# Substitutions in a minibinder against bacterial aminomethyltransferase

The target is a bacterial aminomethyltransferase.

Target sequence: MVDNMGLKRTPLYEIHRELGARLVPFAGWEMPVRYSSIVEEHMAVRKHCGIFDVSHMGEIECVGSEADRALNYLTCNDVSKLVPGKAQYTAITNERGGVVDDIIIYMMSPGRYLLCVNAANIEKDFSWLSSHNKFDAEFLNRSDEFGQIAIQGPKAVNIAESVLCLDIDSQLKYFHHMSGEYGGEKIIIARTGYTGEDGVEVFIPAGAAKDLWDKLMEADSDLKPCGLGARDTLRLEAALPLYGHELRDDITALESGIGIFVKIDKGNFMGSDILKRQKEEGVKRKLVGFKVLASGIVRENSMIYAEGGEEIGFVTSGTKTPFLDAPIGLAILDVNYSKIGTEIFAEVRGKKIKCEVVKRPFYKRN

Starting minibinder sequence: MSFLIRLLNDDDDDDDDDDLDAAFEELIDALFNGDDVDDIDELTEEQKEAIVDYARKNGYSEYQLAAMLFS

Predicted starting complex, target first:
């Protein structure tokens, strides 16, 4: 659905209004930034369970006798390691080794894969994949057919099991998916998320999404609806990347901190020559985590300086969360200034704010 | 090399739990922070599951480590 200003609406739009969500434009969608407060929603995920509308994400199907070869060429991870029921985090890469998008690939059956793609990138990814494919496979944009609901936190699997009548904890491994049925409709349940917590993401026909959301909300009185605000603070606390922040088309997959998913030894893929060279020679800049040693929050796009005044990088993300003693962030830095413990200075409104490079993750459950 | 060898050696009966814990912490730091992980693909399924079990007991995200180890 589309509003008068050209913004798209998820199948859950009316529910968001009924719950009193603050709706904002995001990636061409009218999305809840919060329902209550970002802090309360963040805390619910860490302590109990949160539920997210993520129906704005895209779904692209890849089908054909050479679908595995197409995906293995167009993405940086090793698609040959997938089996039916498994999921894989990866990046679509360009000729320079930069990131077109980060995605999850779900192998449904031989020759049939589902891709979950970022909301802002649906059209770009579909065009890129279709136009660069030289294999006997077809890409199909299925995004309008699906709603997607994320349930995340220490109680999430239990709540999902009670509503879906499935044995998720014993039968569904991390980063795997299974088929189910809800209200006579086929659904996909993946043990995946974007919070660092355990939980599931449910792909459901768009017309059935409202009923599932309502049943989940009824199943547990402490389950909280969570908006894009908490989604961002949760992912950043777990040091998970965000496309357009840590991942960009002009920052390589090795510079961006997703190098563990770049499988050079699988053979040739888009950008692999550049990435292979970087792996052999070392990167010149890389993603780091940092904490702020002074008062204030340092946000995206602040320039970063060494103590001597040399410009050495920039902030990609920054926030304060309830569990951390100091504000934190992520940055791309000159590799020579990236060692844990290095003091760095972020410029905010002409002031240099003292920060320290620290290990990721920022958050550990205690 | 180093992670695989340390995990294998630190699993014997007379080992100090602090030495095994130190090996798990070093590997987890490398996985999260983009350090050298060349031998990650040489780990057995049992070794990967032990790392995930250590992560659970010590407050790390099992999900994130499973994604890096099994994805």
């Amino acid at each position: 659905m589309v509003d008068n200003m050209g913004l798209k609406r998820t199948p859950l739009y009316e529910i968001h209004r009924e719950l009193g969500a603050r709706l904002v434009p995001f990636a061409g969608w009218e999305m809840p930034v919060r329902y209550s407060s970002i802090v309360e929603e963040h805390m619910a995920v860490r302590k109990h369970c949160g539920i997210f509308d993520v129906s704005h994400m895209g779904e692209i199907e890849c089908v054909g006798s050479e679908a595995d070869r197409a995906l293995n060429y167009l993405t940086c991870n090793d698609v040959s390691k997938l089996v039916p029921g498994k999921a894989q985090y990866t990046a679509i890469t360009n000729e320079r080794g930069g990131v077109v998008d980060d995605i999850i690939i779900y192998m449904m059956s031989p020759g049939r894969y589902l891709l979950c793609v970022n909301a802002a990138n649906i059209e770009k990814d579909f065009s890129w994949l279709s136009s660069h494919n030289k294999f006997d496979a077809e890409f199909l944009n299925r995004s309008d057919e699906f709603g997607q609901i994320a349930i995340q936190g220490p109680k999430a699997v239990n709540i999902a099991e009670s509503v879906l009548c499935l044995d998720i904890d014993s039968q569904l491994k991390y980063f795997h998916h299974m088929s189910g049925e809800y209200g006579g409709e086929k659904i996909i349940i993946a043990r995946t998320g974007y919070t660092g917590e355990d939980g599931v993401e449910v792909f459901i026909p768009a017309g059935a999404a409202k009923d599932l959301w309502d049943k989940l909300m009824e199943a547990d009185s402490d389950l909280k609806p969570c908006g894009l605000g908490a989604r961002d603070t949760l992912r950043l606390e777990a040091a998970l990347p965000l496309y357009g922040h840590e991942l960009r088309d002009d920052i390589t997959a090795l510079e961006s901190g997703i190098g563990i998913f770049v499988k050079i030894d699988k053979g040739n893929f888009m950008g692999s020559d550049i990435l292979k060279r970087q792996k052999e020679e070392g990167v010149k800049r890389k993603l780091v985590g940092f904490k702020v040693l002074a008062s204030g929050i340092v946000r995206e796009n602040s320039m970063i300086y060494a103590e001597g005044g040399e410009e050495i990088g920039f902030v990609t993300s920054g926030t304060k969360t309830p569990f951390l003693d100091a504000p934190i962030g992520l940055a791309i830095l000159d590799v020579n200034y990236s060692k844990i413990g290095t003091e760095i200075f972020a410029e905010v409104r002409g002031k240099k704010i003292k920060c320290e490079v620290v290990k990721r993750p920022f958050y550990k459950r205690n | 090399m180093s992670f695989l060898i340390r995990l294998l050696n630190d699993d014997d009966d007379d080992d100090d739990d602090d030495d095994l814990d130190a090996a798990f912490e070093e590997l987890i730091d490398a996985l999260f922070n983009g350090d050298d992980v060349d031998d990650i693909d040489e780990l057995t399924e049992e070794q990967k599951e032990a790392i995930v079990d250590y992560a659970r007991k010590n407050g790390y995200s099992e999900y994130q480590l499973a994604a890096m180890l099994f994805s």

All structures and binding effects described here are computed predictions, and none has been measured.

## G34N/D53E/Q64V/M68F

The starting sequence serves as the reference, the best design so far. In its helix 4, Q64 lies against target G196 and L240 and hydrogen-bonds to the A238 backbone, while M68 contacts target I260 and F261. Binder G34, in a loop, and D53, in helix 3, have no consistent partners.

Against the reference, G34N/D53E/Q64V/M68F is predicted to be about equivalent, and it is not kept. V64 loses the hydrogen bond and only grazes the target, F68 retains the partners of methionine, and N34 reaches target G259 and I260. E53 makes no stable contact. Nearby, binder N33 gives up part of its hold on target R360 and bonds to K286. Gains and losses may offset each other.

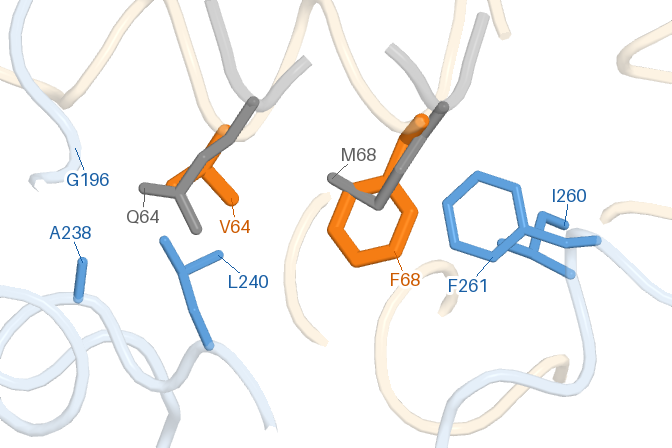
Q64V and M68F near target G196, A238, L240, I260 and F261, with old side chains in gray, new ones in orange and target residues in blue. In every panel, a dashed line is a polar contact in that particular model; the description keeps to bonds found in a majority of the models.

## I40K/N58D/E62D/Q64N

Binder loop residue I40 rests on target I260, and N58 in helix 3 brushes target K364 and R365. In helix 4, E62 hydrogen-bonds to target Y174 and Q64 to the target A238 backbone.

Once I40K/N58D/E62D/Q64N is in the sequence, predicted affinity is far lower, and the reference stands. The binder cannot be placed reliably, so its new contacts are unknown. A charge beside hydrophobic target I260 and the shortening of hydrogen-bonding side chains are plausible causes, but neither is isolated.

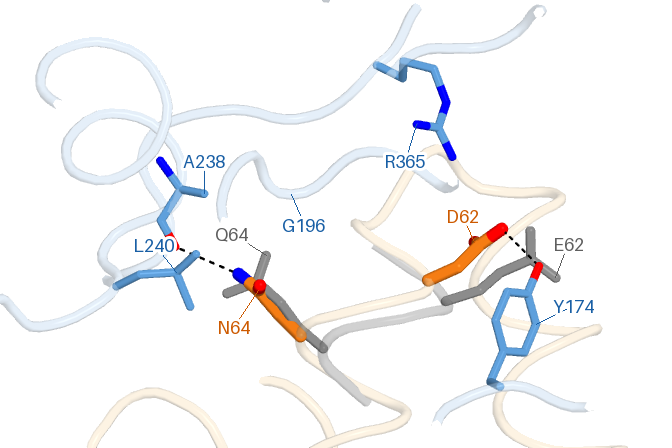
Q64N and E62D with target Y174, G196, A238, L240 and R365.

## F32Y

F32, in binder helix 2, sits against target R360 and P361. F32Y appears neutral for predicted binding and is not adopted here. Tyrosine keeps this packing and adds a backbone hydrogen bond to R360, while binder D29 loses its salt bridge to target K359. The aromatic ring common to both residues probably matters more than the hydroxyl.

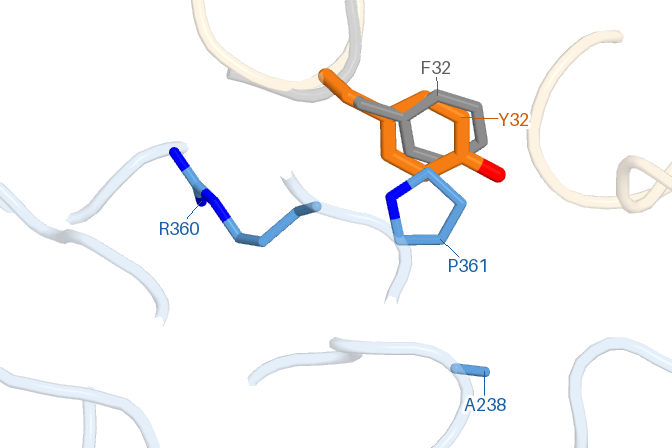
F32Y beside target A238, R360 and P361.

## D41E

Binder loop residue D41 forms a salt bridge with target K263. Compared with the reference, D41E has about the same computed binding, so aspartate stays. The longer glutamate pairs with target K81 as well as K263. The extra pairing may add little because water competes for such charges and flexible side chains are costly to immobilize.

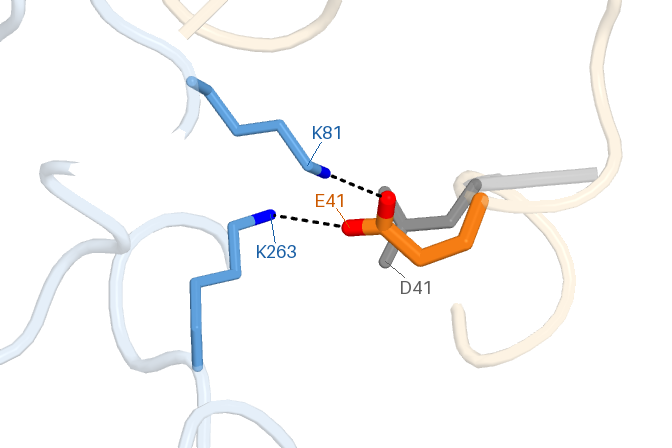
D41E with target K81 and K263.

## Y60D/S61Y/Y63D/M68V

In the loop before binder helix 4, Y60 contacts target P361 and K364, and S61 hydrogen-bonds to the target G196 backbone. Within the helix, Y63 lies among target Y174, F175, T192 and G193, and M68 meets target I260 and F261.

With Y60D/S61Y/Y63D/M68V in place, affinity is expected to fall sharply, and the design is discarded. No dependable bound arrangement emerges. Replacing aromatic rings with short acids may remove packing, and tyrosine may crowd the space that serine occupies, but the individual effects cannot be separated.

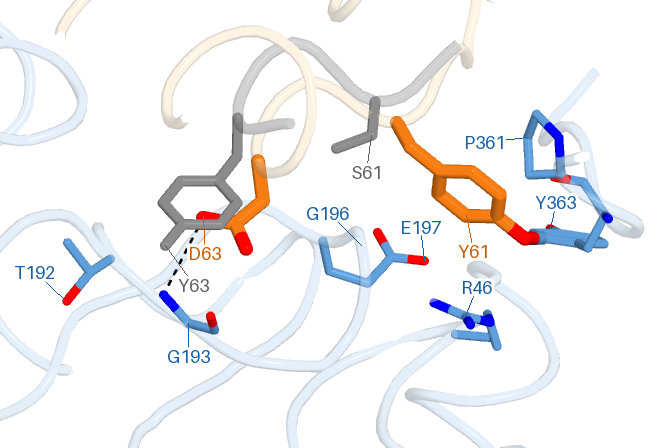
Y63D and S61Y with target R46, T192, G193, G196, E197, P361 and Y363.

## A67V

A67, in binder helix 4, touches target F175. A67V seems to make little difference to modelled binding, and the reference is unchanged. Valine reaches target F261 as well as F175, while binder D29 loses its packing against target K359. The added surface may be too small to matter, or may be offset by the poor fit of a β-branched residue in a helix.

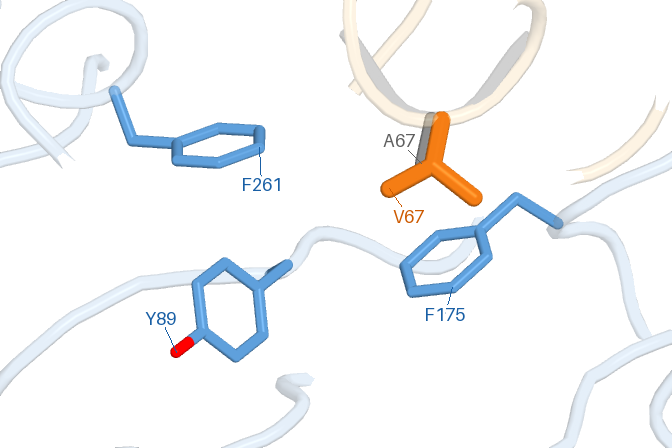
A67V with target Y89, F175 and F261.

## A67M

A67M replaces the same alanine, whose only partner is target F175, with a long, unbranched side chain. Relative to the reference, predicted binding is stronger, and this design becomes the new reference.

M67 contacts target Y89, F175 and F261, and binder S71 also settles against F175. Methionine is flexible, suits helices and carries a polarizable sulfur that interacts well with aromatic rings. It probably fills this aromatic patch more completely than alanine or valine, neither of which reaches Y89.

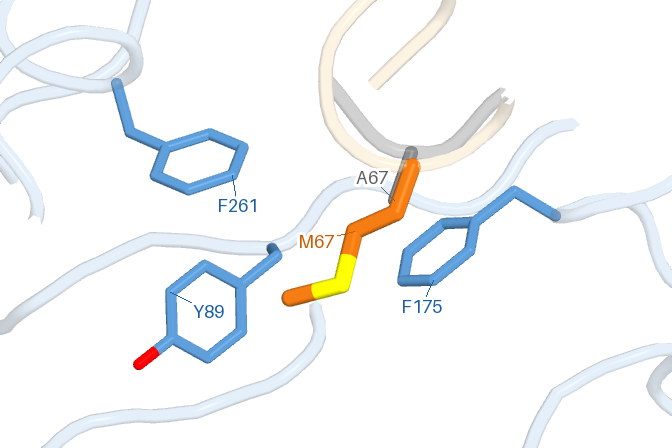
A67M with target Y89, F175 and F261.

## S71T

The binder's terminal S71 hydrogen-bonds to the target Y89 backbone and touches F175. After S71T is introduced, predicted affinity is essentially unchanged, and serine is retained. Threonine loses the hydrogen bond but lies against target Q88 and F175, suggesting an even exchange of a polar contact for packing.

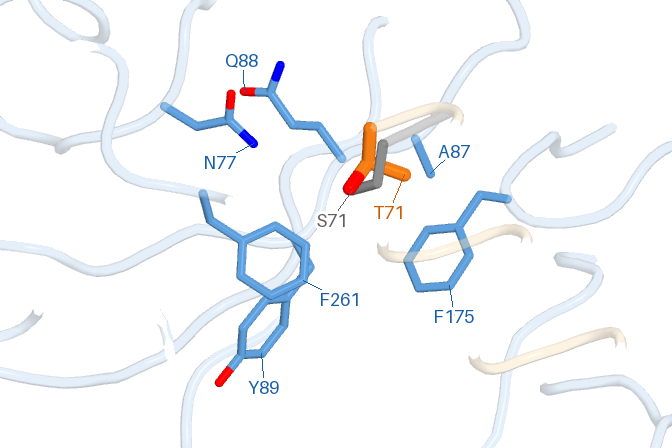
S71T among target N77, A87, Q88, Y89, F175 and F261.

## F32V/N33S/Y60R/Y63L

In binder helix 2, F32 covers target R360 and P361, while N33 contacts target K359 and R360 and hydrogen-bonds with the latter. Binder Y60 rests on target P361 and K364. Binder Y63 lies against target Y174, F175, T192 and G193 and bonds to the G193 backbone.

F32V/N33S/Y60R/Y63L appears to hurt predicted binding and is not carried forward. V32 retains only target P361, and S33 keeps only its own backbone's bond to target R360. R60 brings a positive charge close to target K364. L63 contacts target Y174, R191, T192 and D198, but its side chain cannot hydrogen-bond. Reduced packing, repulsion and lost polar contacts could all contribute.

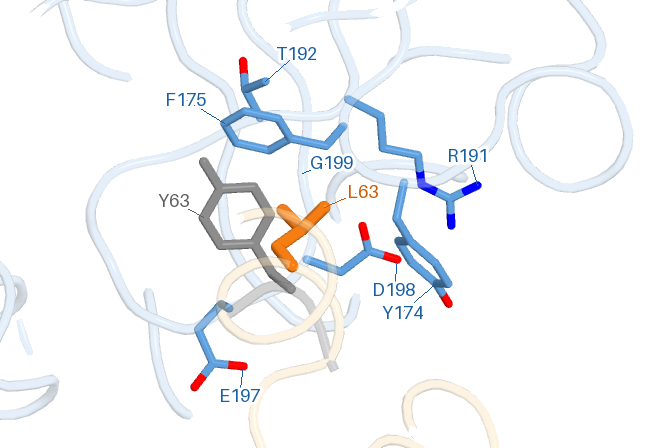
Y63L with target Y174, F175, R191, T192, E197, D198 and G199.

## D21N

D21, in binder helix 2, has no lasting contact with the target. Set against the reference, D21N is predicted to bind about equally and is not kept. N21 also makes no stable contact, which probably explains why removing the charge has little effect.

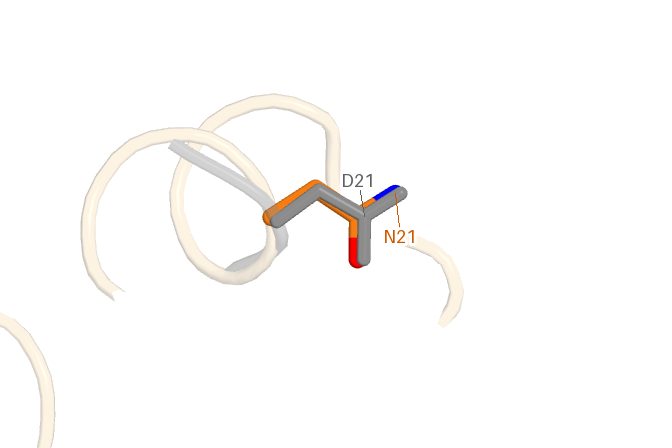
D21N on the binder, with no target residue near enough to be drawn.

## N33Y

Binder N33 lies along target K359 and R360, hydrogen-bonding with R360 through both its backbone and its side chain. Once N33Y is present, computed affinity is much lower, and the substitution is rejected.

Y33 loses these contacts and instead touches target I340 and bonds to the V358 backbone. The ring is probably too bulky for the site that the amide occupies. Since a partial loss of R360 contact is tolerated in the first design, the damage may come from leaving this target segment altogether.

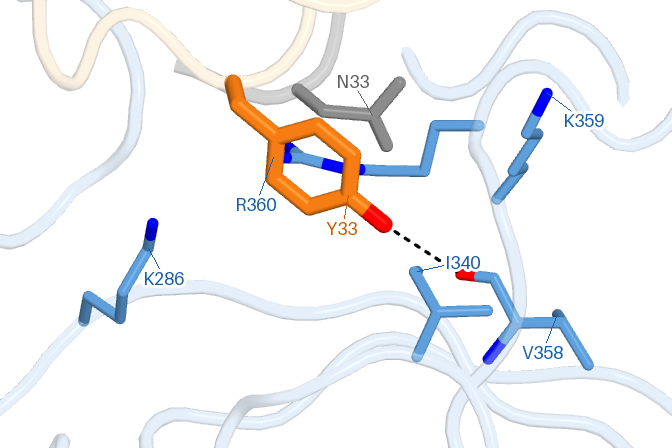
N33Y with target K286, I340, V358, K359 and R360.

## F32Y/N33Q/V37I/Y63Q

Binder F32 and N33 together cover target K359, R360 and P361, while loop residue V37 has no persistent contact in the current reference. Binder Y63 contacts target Y174, F175, T192 and G193, with a hydrogen bond to the G193 backbone.

F32Y/N33Q/V37I/Y63Q seems to help binding in the prediction, and all four substitutions join A67M in the new reference. Y32 and Q33 preserve their predecessors' contacts, and I37 remains without a partner. Q63 leaves the target's aromatic residues, lies against T192 and D198, and hydrogen-bonds to D198 and the backbones of G193 and G199. Elsewhere, binder V52 gains contact with target Y174, while binder E62 loses its bond to Y174 and sits near the like-charged target D198.

The Q63 network is a plausible source of the gain, because an amide can both donate and accept hydrogen bonds within this polar target loop. However, Y63Q is not tested alone, so the credit belongs to the combination.

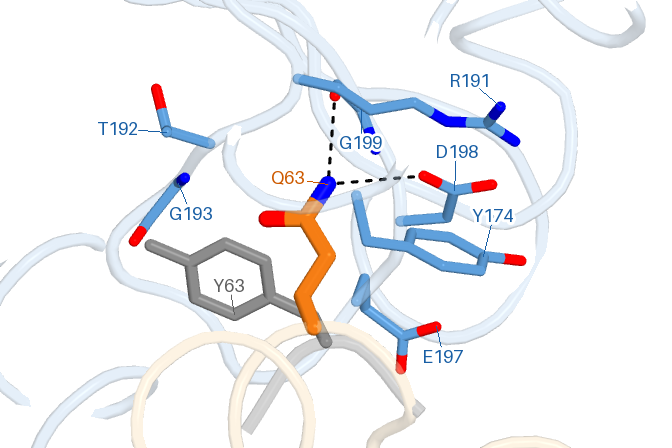
Y63Q with target Y174, R191, T192, G193, E197, D198 and G199.

## Q64L

Binder Q64 bonds to the target A238 backbone and rests on L240. Versus the reference, Q64L is predicted to bind more weakly, so glutamine stays.

L64 contacts target A238, L240 and P361 without the hydrogen bond. Its neighbor Q63 shifts toward target G196 and loses T192 and D198. Valine also removes the A238 bond, without net cost in the first design, although that design has other substitutions and tyrosine at position 63. The penalty here may therefore owe much to the disturbance of Q63.

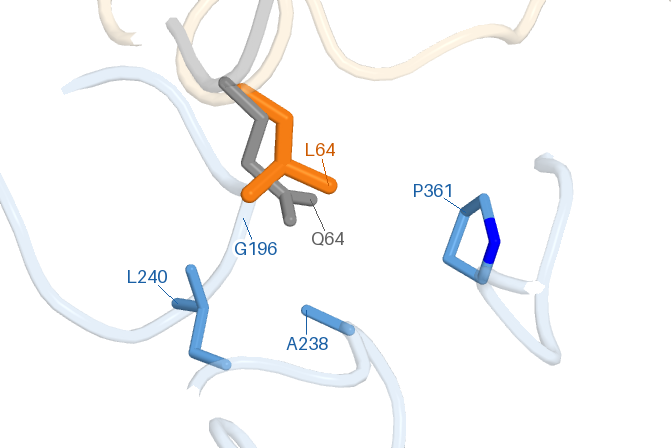
Q64L with target G196, A238, L240 and P361.

## M68L

In the current reference, binder M68 only skims target I260 and F261. With M68L in the sequence, expected affinity is lower, and methionine is retained. L68 makes closer contact with F261, so the contacts do not explain the decline.

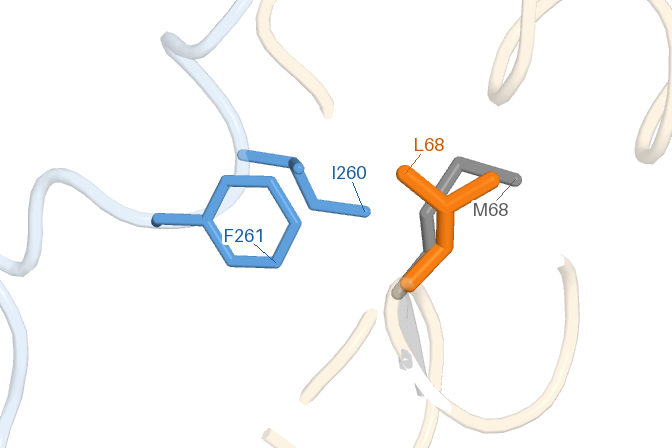
M68L beside target I260 and F261.

## Y32R/N58L/E62K/F70L

Binder Y32 lies on target R360 and P361, and N58 lightly touches target K364. Binder E62 contacts target Y174, sits near D198 and forms a salt bridge with R365. The backbone of binder F70, in helix 4, bonds to target K86.

Y32R/N58L/E62K/F70L appears to hurt modelled binding severely, and the reference is unchanged. R32 makes only glancing contacts, and the adjacent Q33 loses its packing on target K359 and its hydrogen bonds with R360. K62 still touches target Y174 but lacks the salt bridge, while L58 and L70 keep the earlier contacts. Losing the ring at position 32 and placing positive charges near target R360 and R365 are likely causes, though their shares are unknown.

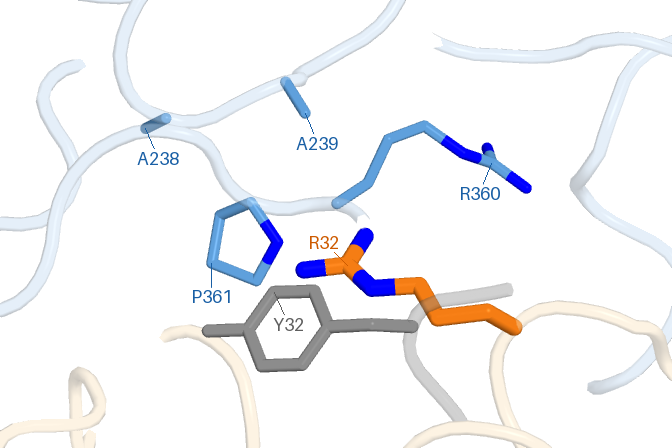
Y32R with target A238, A239, R360 and P361.

## The resulting design

The best design overall carries F32Y/N33Q/V37I/Y63Q/A67M. It is predicted to bind more strongly than the starting minibinder, and its interface is modelled with confidence.

Final sequence: MSFLIRLLNDDDDDDDDDDLDAAFEELIDALYQGDDIDDIDELTEEQKEAIVDYARKNGYSEQQLAMMLFS

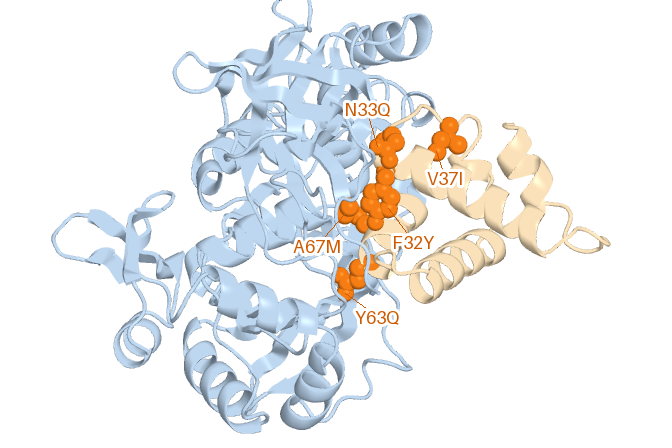
The whole final complex, with the target in pale blue, the binder in pale orange and the side chains that differ from the start as orange spheres.

## What the predictions favor

Binder helices 2 and 4 carry most of the interface. In helix 2, the predictions favor an aromatic ring at position 32, either phenylalanine or tyrosine, against target R360 and P361. Position 33 suits an amide, asparagine or glutamine, that can bond to the target R360 backbone.

In helix 4, the clearest preference is for methionine at position 67, long enough to span target Y89, F175 and F261. Glutamine at 63 suits the polar target loop from T192 to G199, although the evidence comes from a combined change. Glutamine at 64 and methionine at 68 are each preferred to leucine. Conservative substitutions at binder positions 21, 41 and 71 have little predicted effect.

The predictions argue against tyrosine at binder position 33. Less directly, the combined designs caution against positive charges at 32, 60 and 62, which face the target's basic stretch from K359 to R365, and against short acids in place of the packing residues at 60 and 63.